# Shaping a nanobody against an iron-molybdenum cofactor biosynthesis protein

The target, a dinitrogenase iron-molybdenum cofactor biosynthesis protein or one domain of it: MKKIAVSVDTDEGLKSPVSQHFGRCPYYVVVEVEADKIVANTVHKNPYAGSHQSGVMPEFIRSLGADVIISGGMGPRAIGFFQQLGIEPQTGVTGTVEEVVRRYIAGEAGGASPCGHSR

The starting binder, a 124-residue nanobody (VHH): DVQLVESGGGLVHPGGSLRLSCAASGRTSSLKLTGWFRQAPGKDREFVAAITKDGDSRYYADSVQGRFTISRDNDKNSVYLQMNSLKPEDTAVYYCAARLELDYRDYRTNWDYWGRGTQVTVSS

Backbone model:
């Protein structure tokens, strides 16, 4: 079982468009994948969408049980926090939750991999 | 103790809709997650949908995604399952269930309270 969290702009589950903003998105969807098949999803309001607290969102994603976090955009501090928490960050994607998750399963998802730049 | 009472089951044609209700009574303040399972004849009981007490998180099995919507009304201690675009495969006894603990990693097992179930039959 792998759990993939996705930042989203609507509360429509697999149909929701991926948000371009990791921390300010209104919702997160957690997609559950087993043997390369989607078996369930959960939709969560972002409790910090109206908050100015920085640094709390990676821990929230961890609390949802996510192994992977996908967003359209994610800053270097967030990427660093996720890596520290053992959560694989993936960024630079567009489309619906279902589309990006299926691409990730197939090995086609874009990445928030350690960049080739100096840290 | 907690009692869960389902209502709203029935017979519908494919493509139809039903709304199930689960009314909770008793010591409901400690419940963290309420939801629905179903069991078709000869099959294992399967998870359908769930919603947290605060309503901020909702869970769906892939087989019902986009067709079923779970909601709740805390003033009435009730949880609802709106079932649209019903298929013969949705035919089952639907059980309301509730959990004292919320575990995002394992929400399919260890449910503490169960209703008696309500029959949903989708037949052409």

Residues are numbered sequentially along each chain, without an antibody numbering scheme.

The site centred on a β-strand of the target. The binder's CDR2 loop and the framework just after it lay alongside, making backbone hydrogen bonds with the target's Val39, Asn41, Val43 and Lys45. The CDR3 loop reached the surrounding surface, including the target's Lys3, Glu32, His44 and Leu64.

A script chose the mutations, and each mutant was built on the running best and compared with it. Every structure and binding effect described here was computed, not measured.

## Around the target's His44 and its strand

With Y104F in the binder, the complex was predicted to be about as stable as before. Tyr104 in CDR3 rested against the target's His44 and Leu64, and phenylalanine did the same. The two side chains differ only by a hydroxyl, which suggested that the ring supplied the useful contact. The starting design remained the running best.

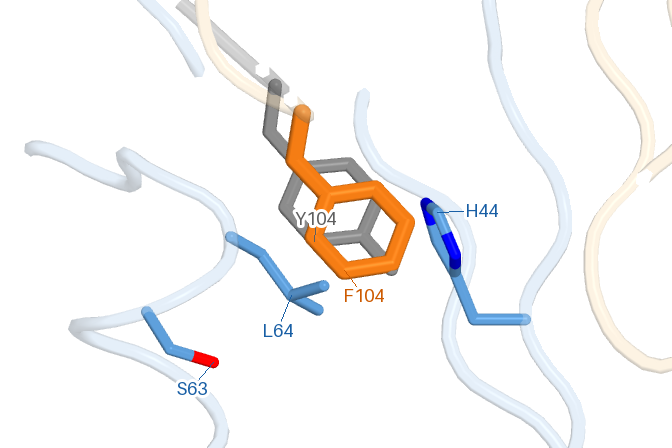
Y104F, with the old side chain in gray, the new one in orange, and the target's His44, Ser63 and Leu64 in blue. Only one of the repeated predictions is pictured each time, with dashes for its possible hydrogen bonds; the text follows the consensus of the predictions, so the two can differ.

As a result of S57P, predicted affinity was lost. Ser57 in CDR2 had touched the target's His44 and hydrogen-bonded to it, whereas the mutant could not be placed reliably on the target and was dropped. Proline lacks serine's hydroxyl and restricts the backbone, and either change could have unsettled a segment lying along a strand.

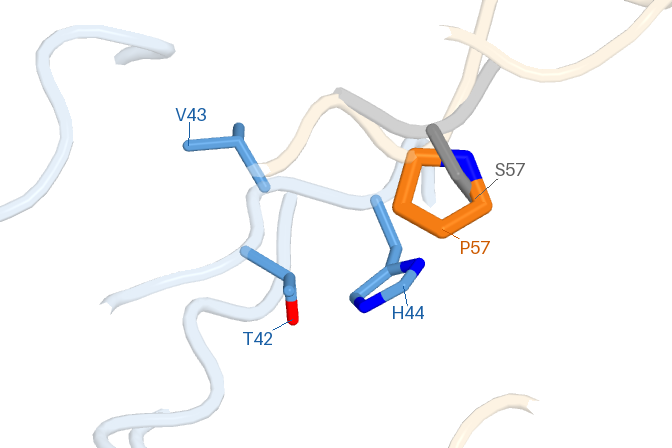
S57P laid onto the earlier design's pose, beside the target's Thr42, Val43 and His44.

The R58H form performed worse than the running best in the prediction and was set aside. Arg58 in CDR2 had formed a salt bridge with the target's Asp11, hydrogen-bonded to that residue's backbone, and paired its own backbone with the target's Val43. The mutant yielded no dependable structure. Histidine is shorter and mostly uncharged, so it may have been unable to replace the hold on Asp11 in this design.

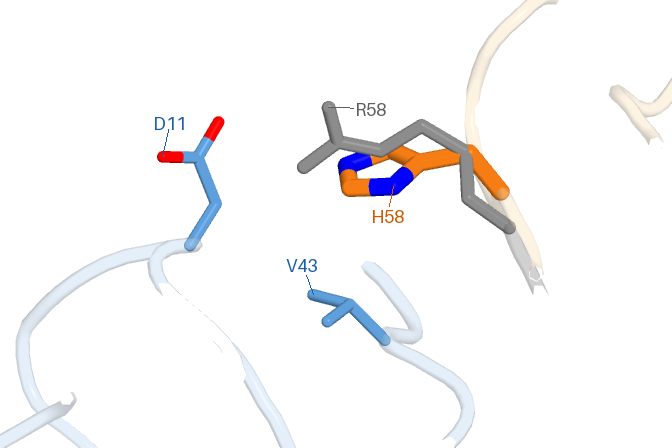
R58H with the target's Asp11 and Val43.

Computed binding strength for D56S seemed level with the running best, and Asp56 stayed. At this CDR2 position, both aspartate and serine lay against the target's Lys45 and shared a backbone hydrogen bond with it. Such a bond needs no particular side chain, which probably explained the tolerance.

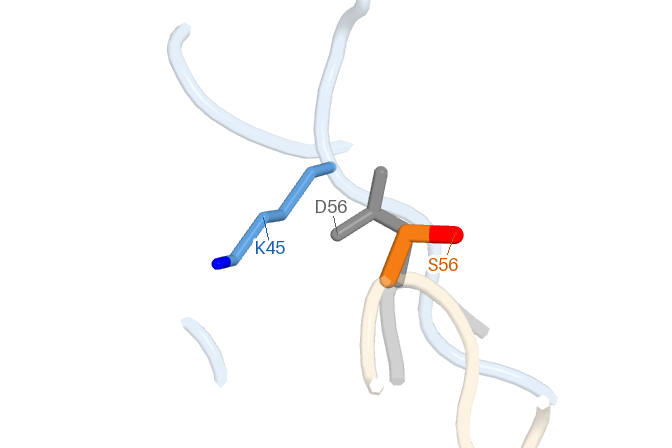
D56S next to the target's Lys45.

## CDR3 near the target's Lys3 and Glu32

For R105W, the predicted verdict was a loss, and arginine was retained. The binder's Arg105 had hydrogen-bonded through its backbone to the target's Lys3 and settled against Gly65. With tryptophan, no clear binding arrangement emerged. Its broad, rigid ring may have fitted poorly where a flexible, polar chain had been.

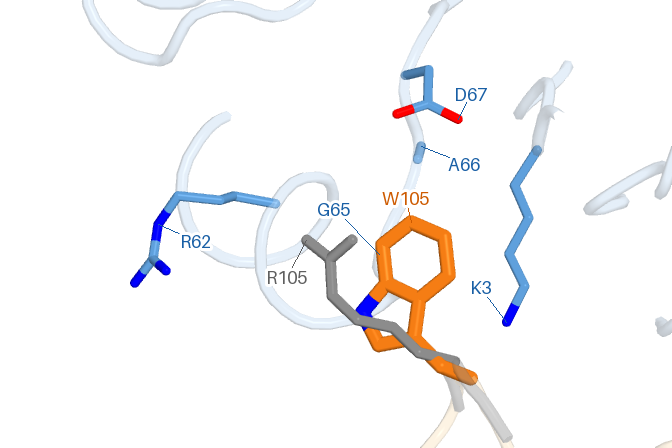
R105W among the target's Lys3, Arg62, Gly65, Ala66 and Asp67.

The binder bearing Y107M was predicted to engage the target more tightly than the running best did. Tyr107 in CDR3 had leaned on the target's Glu32 and hydrogen-bonded to it, while methionine only grazed the target's Thr42. Elsewhere, however, the binder's Tyr59 gained a hydrogen bond to Glu32 and new packing against both Glu32 and Ala40 of the target.

The benefit may therefore have been indirect, with the removal of one tyrosine letting another settle in. Y107M was carried forward as the new running best.

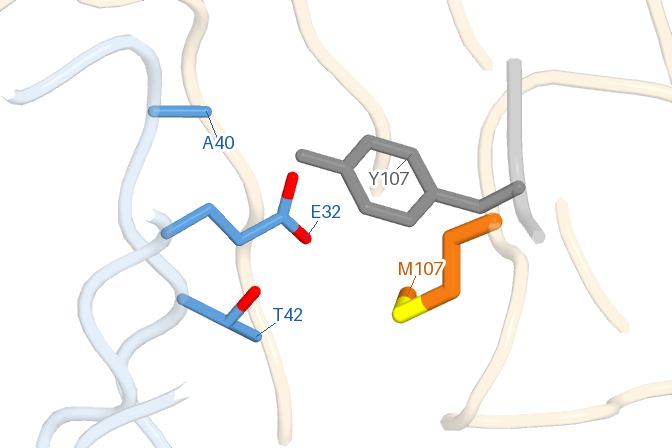
Y107M with the target's Glu32, Ala40 and Thr42.

## CDR2 opposite the target's Lys45

Once the binder acquired D56T, the modelled complex was about as stable as before, so the running best did not change. In the Y107M design, the binder's Asp56 had a salt bridge to the target's Lys45 as well as its packing and backbone hydrogen bond. Threonine kept only the backbone bond, suggesting that the other contacts contributed little.

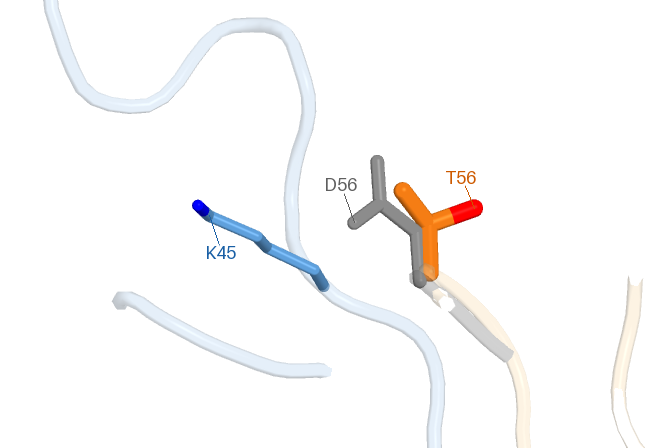
D56T opposite the target's Lys45.

D56Y caused a large loss of predicted affinity and was discarded. Where the binder's aspartate had sat against the target's Lys45, the tyrosine mutant gave no trustworthy placement. Since uncharged serine and threonine had been tolerated, the bulk of the ring was a likelier cause than the missing charge.

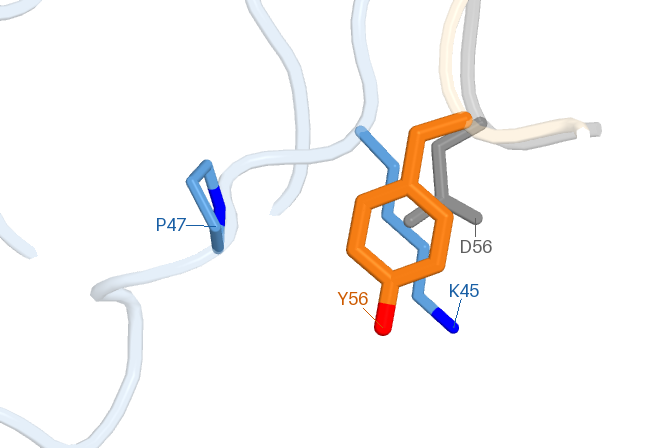
D56Y near the target's Lys45 and Pro47.

Against the target, the D56P form was computed to perform far worse than the running best, and Asp56 again stayed. There was no reliable complex to inspect, but chemistry offered a likely reason. Proline has no backbone amide hydrogen to donate and tends to disrupt strand pairing, so it would endanger the backbone bond to the target's Lys45 that every tolerated residue had kept.

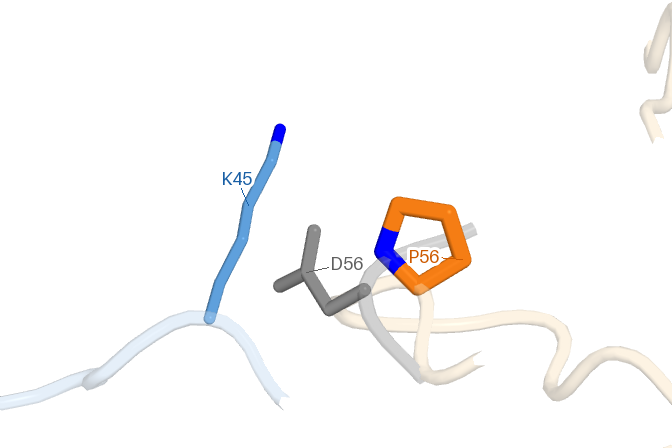
D56P laid onto the earlier design's pose, with the target's Lys45.

## The binder's aromatic side chains in CDR3 and CDR2

Predicted binding strength for Y104F, now made alongside Y107M, came out higher than for the running best. Tyrosine and phenylalanine both contacted the target's His44 and Leu64, and both made a backbone hydrogen bond to its Lys3, so the contacts did not explain the gain. A mutation that had been neutral in the starting design helped in this one, and Y104F+Y107M became the running best.

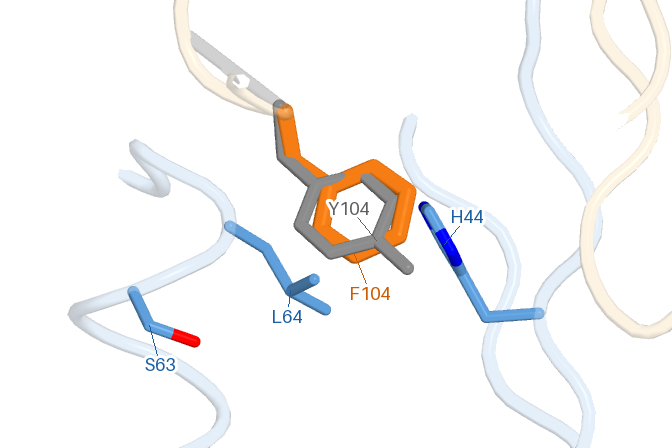
Y104F with the target's His44, Ser63 and Leu64.

The computed verdict on Y59I was a gain. Tyr59 in CDR2 had hydrogen-bonded to the target's Glu32 and spread across Glu32, Ala40, Asn41 and Thr42. Isoleucine touched only Ala40 and Thr42, and the binder's Phe104 also lost its backbone bond to the target's Lys3.

The thinner set of contacts could not by itself account for the result. One possibility was that isoleucine, which is β-branched and favors extended backbones, steadied the strand pairing while fitting the small alanine and threonine opposite. Y59I+Y104F+Y107M went forward as the running best.

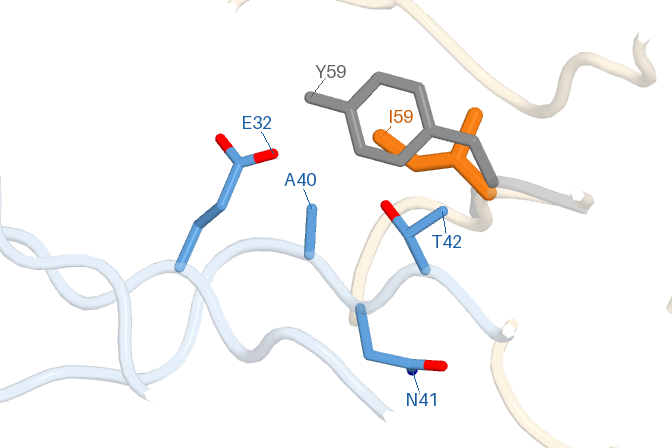
Y59I facing the target's Glu32, Ala40, Asn41 and Thr42.

## Polar and charged positions across the interface

Carrying S57H, the binder was expected to engage the target about as tightly as the running best did. Like serine, histidine lay against the target's His44 and hydrogen-bonded to it, and the binder's Arg108 picked up a contact with the target's Ala40. Position 57 apparently had room for a larger residue that could do the same job. The mutation was not adopted.

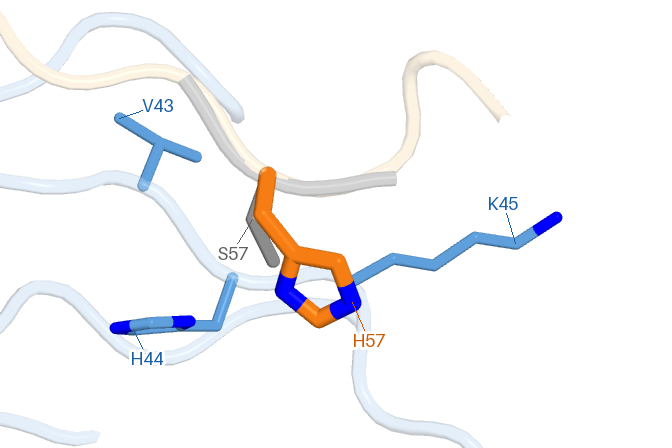
S57H beside the target's Val43, His44 and Lys45.

With D56E added, the predicted stability of the complex was essentially unchanged, and the running best stood. In this design the binder's Asp56 had its backbone bond and packing with the target's Lys45, but no salt bridge. Glutamate kept those contacts and formed the bridge. Gaining it mattered as little as losing it had with threonine, perhaps because water competes well for charges at a protein surface.

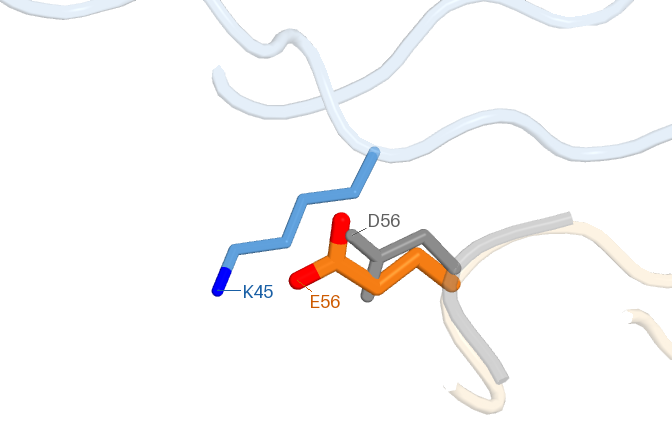
D56E with the target's Lys45.

As a result of R105G, predicted affinity fell steeply, and the mutation was rejected. Besides its contacts with the target's Lys3 and Gly65, the binder's Arg105 by now hydrogen-bonded to the backbone of the target's Arg62, despite the closeness of their positive charges. The glycine mutant could not be positioned with any certainty. Removing the side chain probably cost contacts and loosened CDR3, and the earlier tryptophan result suggested that size alone was no substitute.

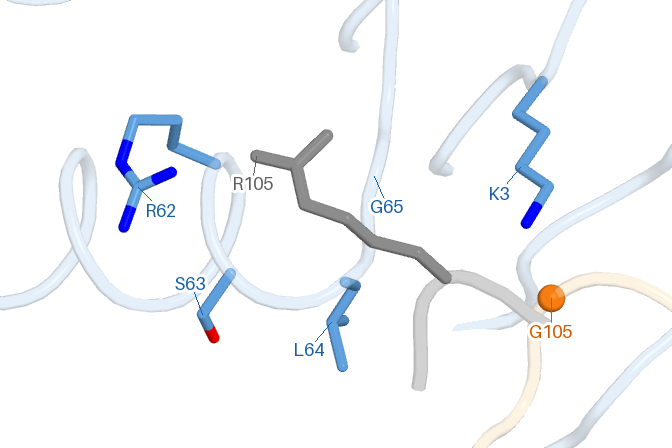
R105G among the target's Lys3, Arg62, Ser63, Leu64 and Gly65.

The R58H form, tried again on the current design, was predicted to perform on a par with the running best. Histidine gave up arginine's salt bridge to the target's Asp11, but kept the backbone bond to Val43 and added packing against that valine. Arg58 no longer had the hydrogen bond to Asp11's backbone seen at the start, so there may have been less to lose, or the improved interface may have absorbed the change. Arg58 was kept.

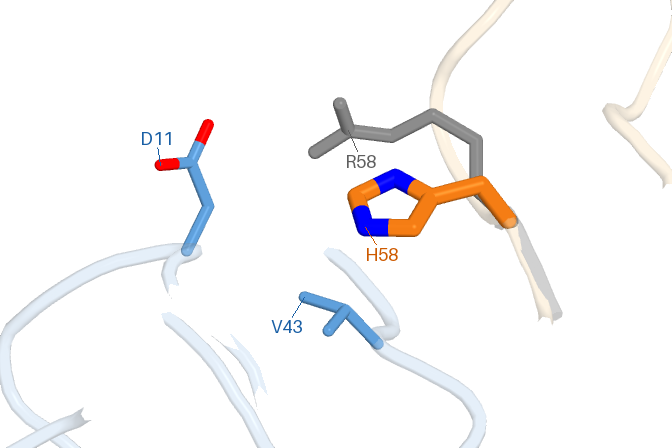
R58H near the target's Asp11 and Val43.

Modelled binding strength for S57E was far lower than for the running best, so serine remained. The binder's Ser57 had still been hydrogen-bonded to the target's His44, while the glutamate mutant produced no convincing complex. Because histidine had fitted, size alone was an unlikely explanation. A negative charge in a partly enclosed spot may have been too costly to strip of its water.

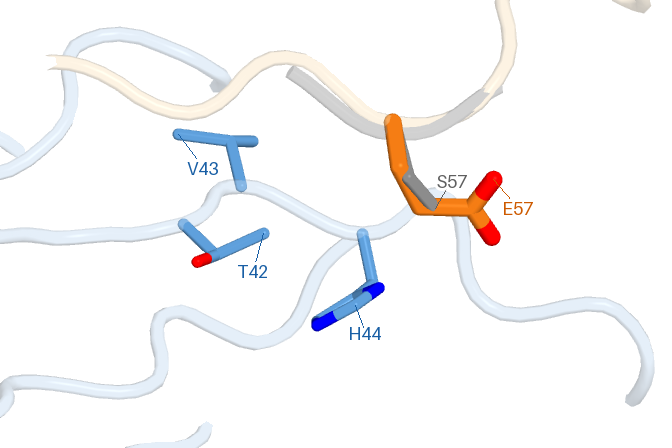
S57E laid onto the earlier design's pose, with the target's Thr42, Val43 and His44.

## The whole interface

The best design overall was Y59I+Y104F+Y107M. It was predicted to bind far better than the starting nanobody, and its interface was modelled with confidence.

Its sequence: DVQLVESGGGLVHPGGSLRLSCAASGRTSSLKLTGWFRQAPGKDREFVAAITKDGDSRIYADSVQGRFTISRDNDKNSVYLQMNSLKPEDTAVYYCAARLELDFRDMRTNWDYWGRGTQVTVSS

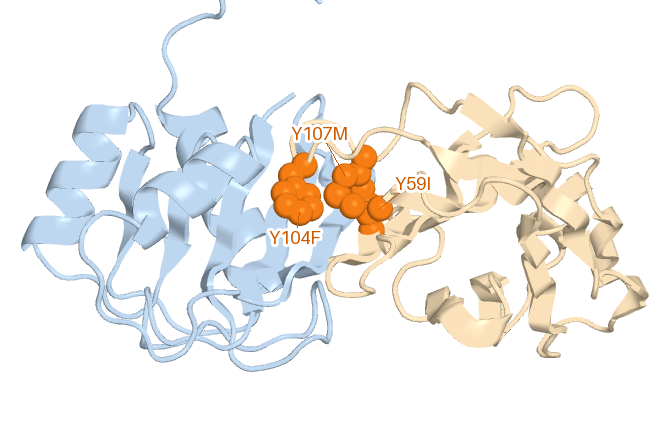
The final complex, with the target in pale blue, the binder in pale orange, and the side chains from Y59I+Y104F+Y107M as orange spheres.

The predictions favored a binder that paired its backbone with the target's strand. Binder residues 56, 58, 60 and 62 bonded to the target's Lys45, Val43, Asn41 and Val39, respectively. The binder's Gln65 also met the target's Leu14 and Asn41, and its Arg108 formed a salt bridge with Glu32. Binder positions 60, 62, 65 and 108 were never mutated, so their side-chain preferences remained untested.

In CDR2, position 56 accepted aspartate, serine, threonine or glutamate, with no evident reward for a salt bridge. Position 57 suited serine or histidine, each able to hydrogen-bond to the target's His44. Arginine was the safer choice at 58, since histidine matched it only in the improved design. At 59, compact, hydrophobic isoleucine was preferred to tyrosine against the target's Ala40 and Thr42.

In CDR3, the predictions favored methionine over tyrosine at 107 and, once that was in place, phenylalanine at 104 against the target's His44 and Leu64. They also favored keeping the long, polar arginine at 105. The changes to avoid, by the same predictions, were proline at 56 or 57, a bulky tyrosine at 56, glutamate at 57, and tryptophan or glycine at 105.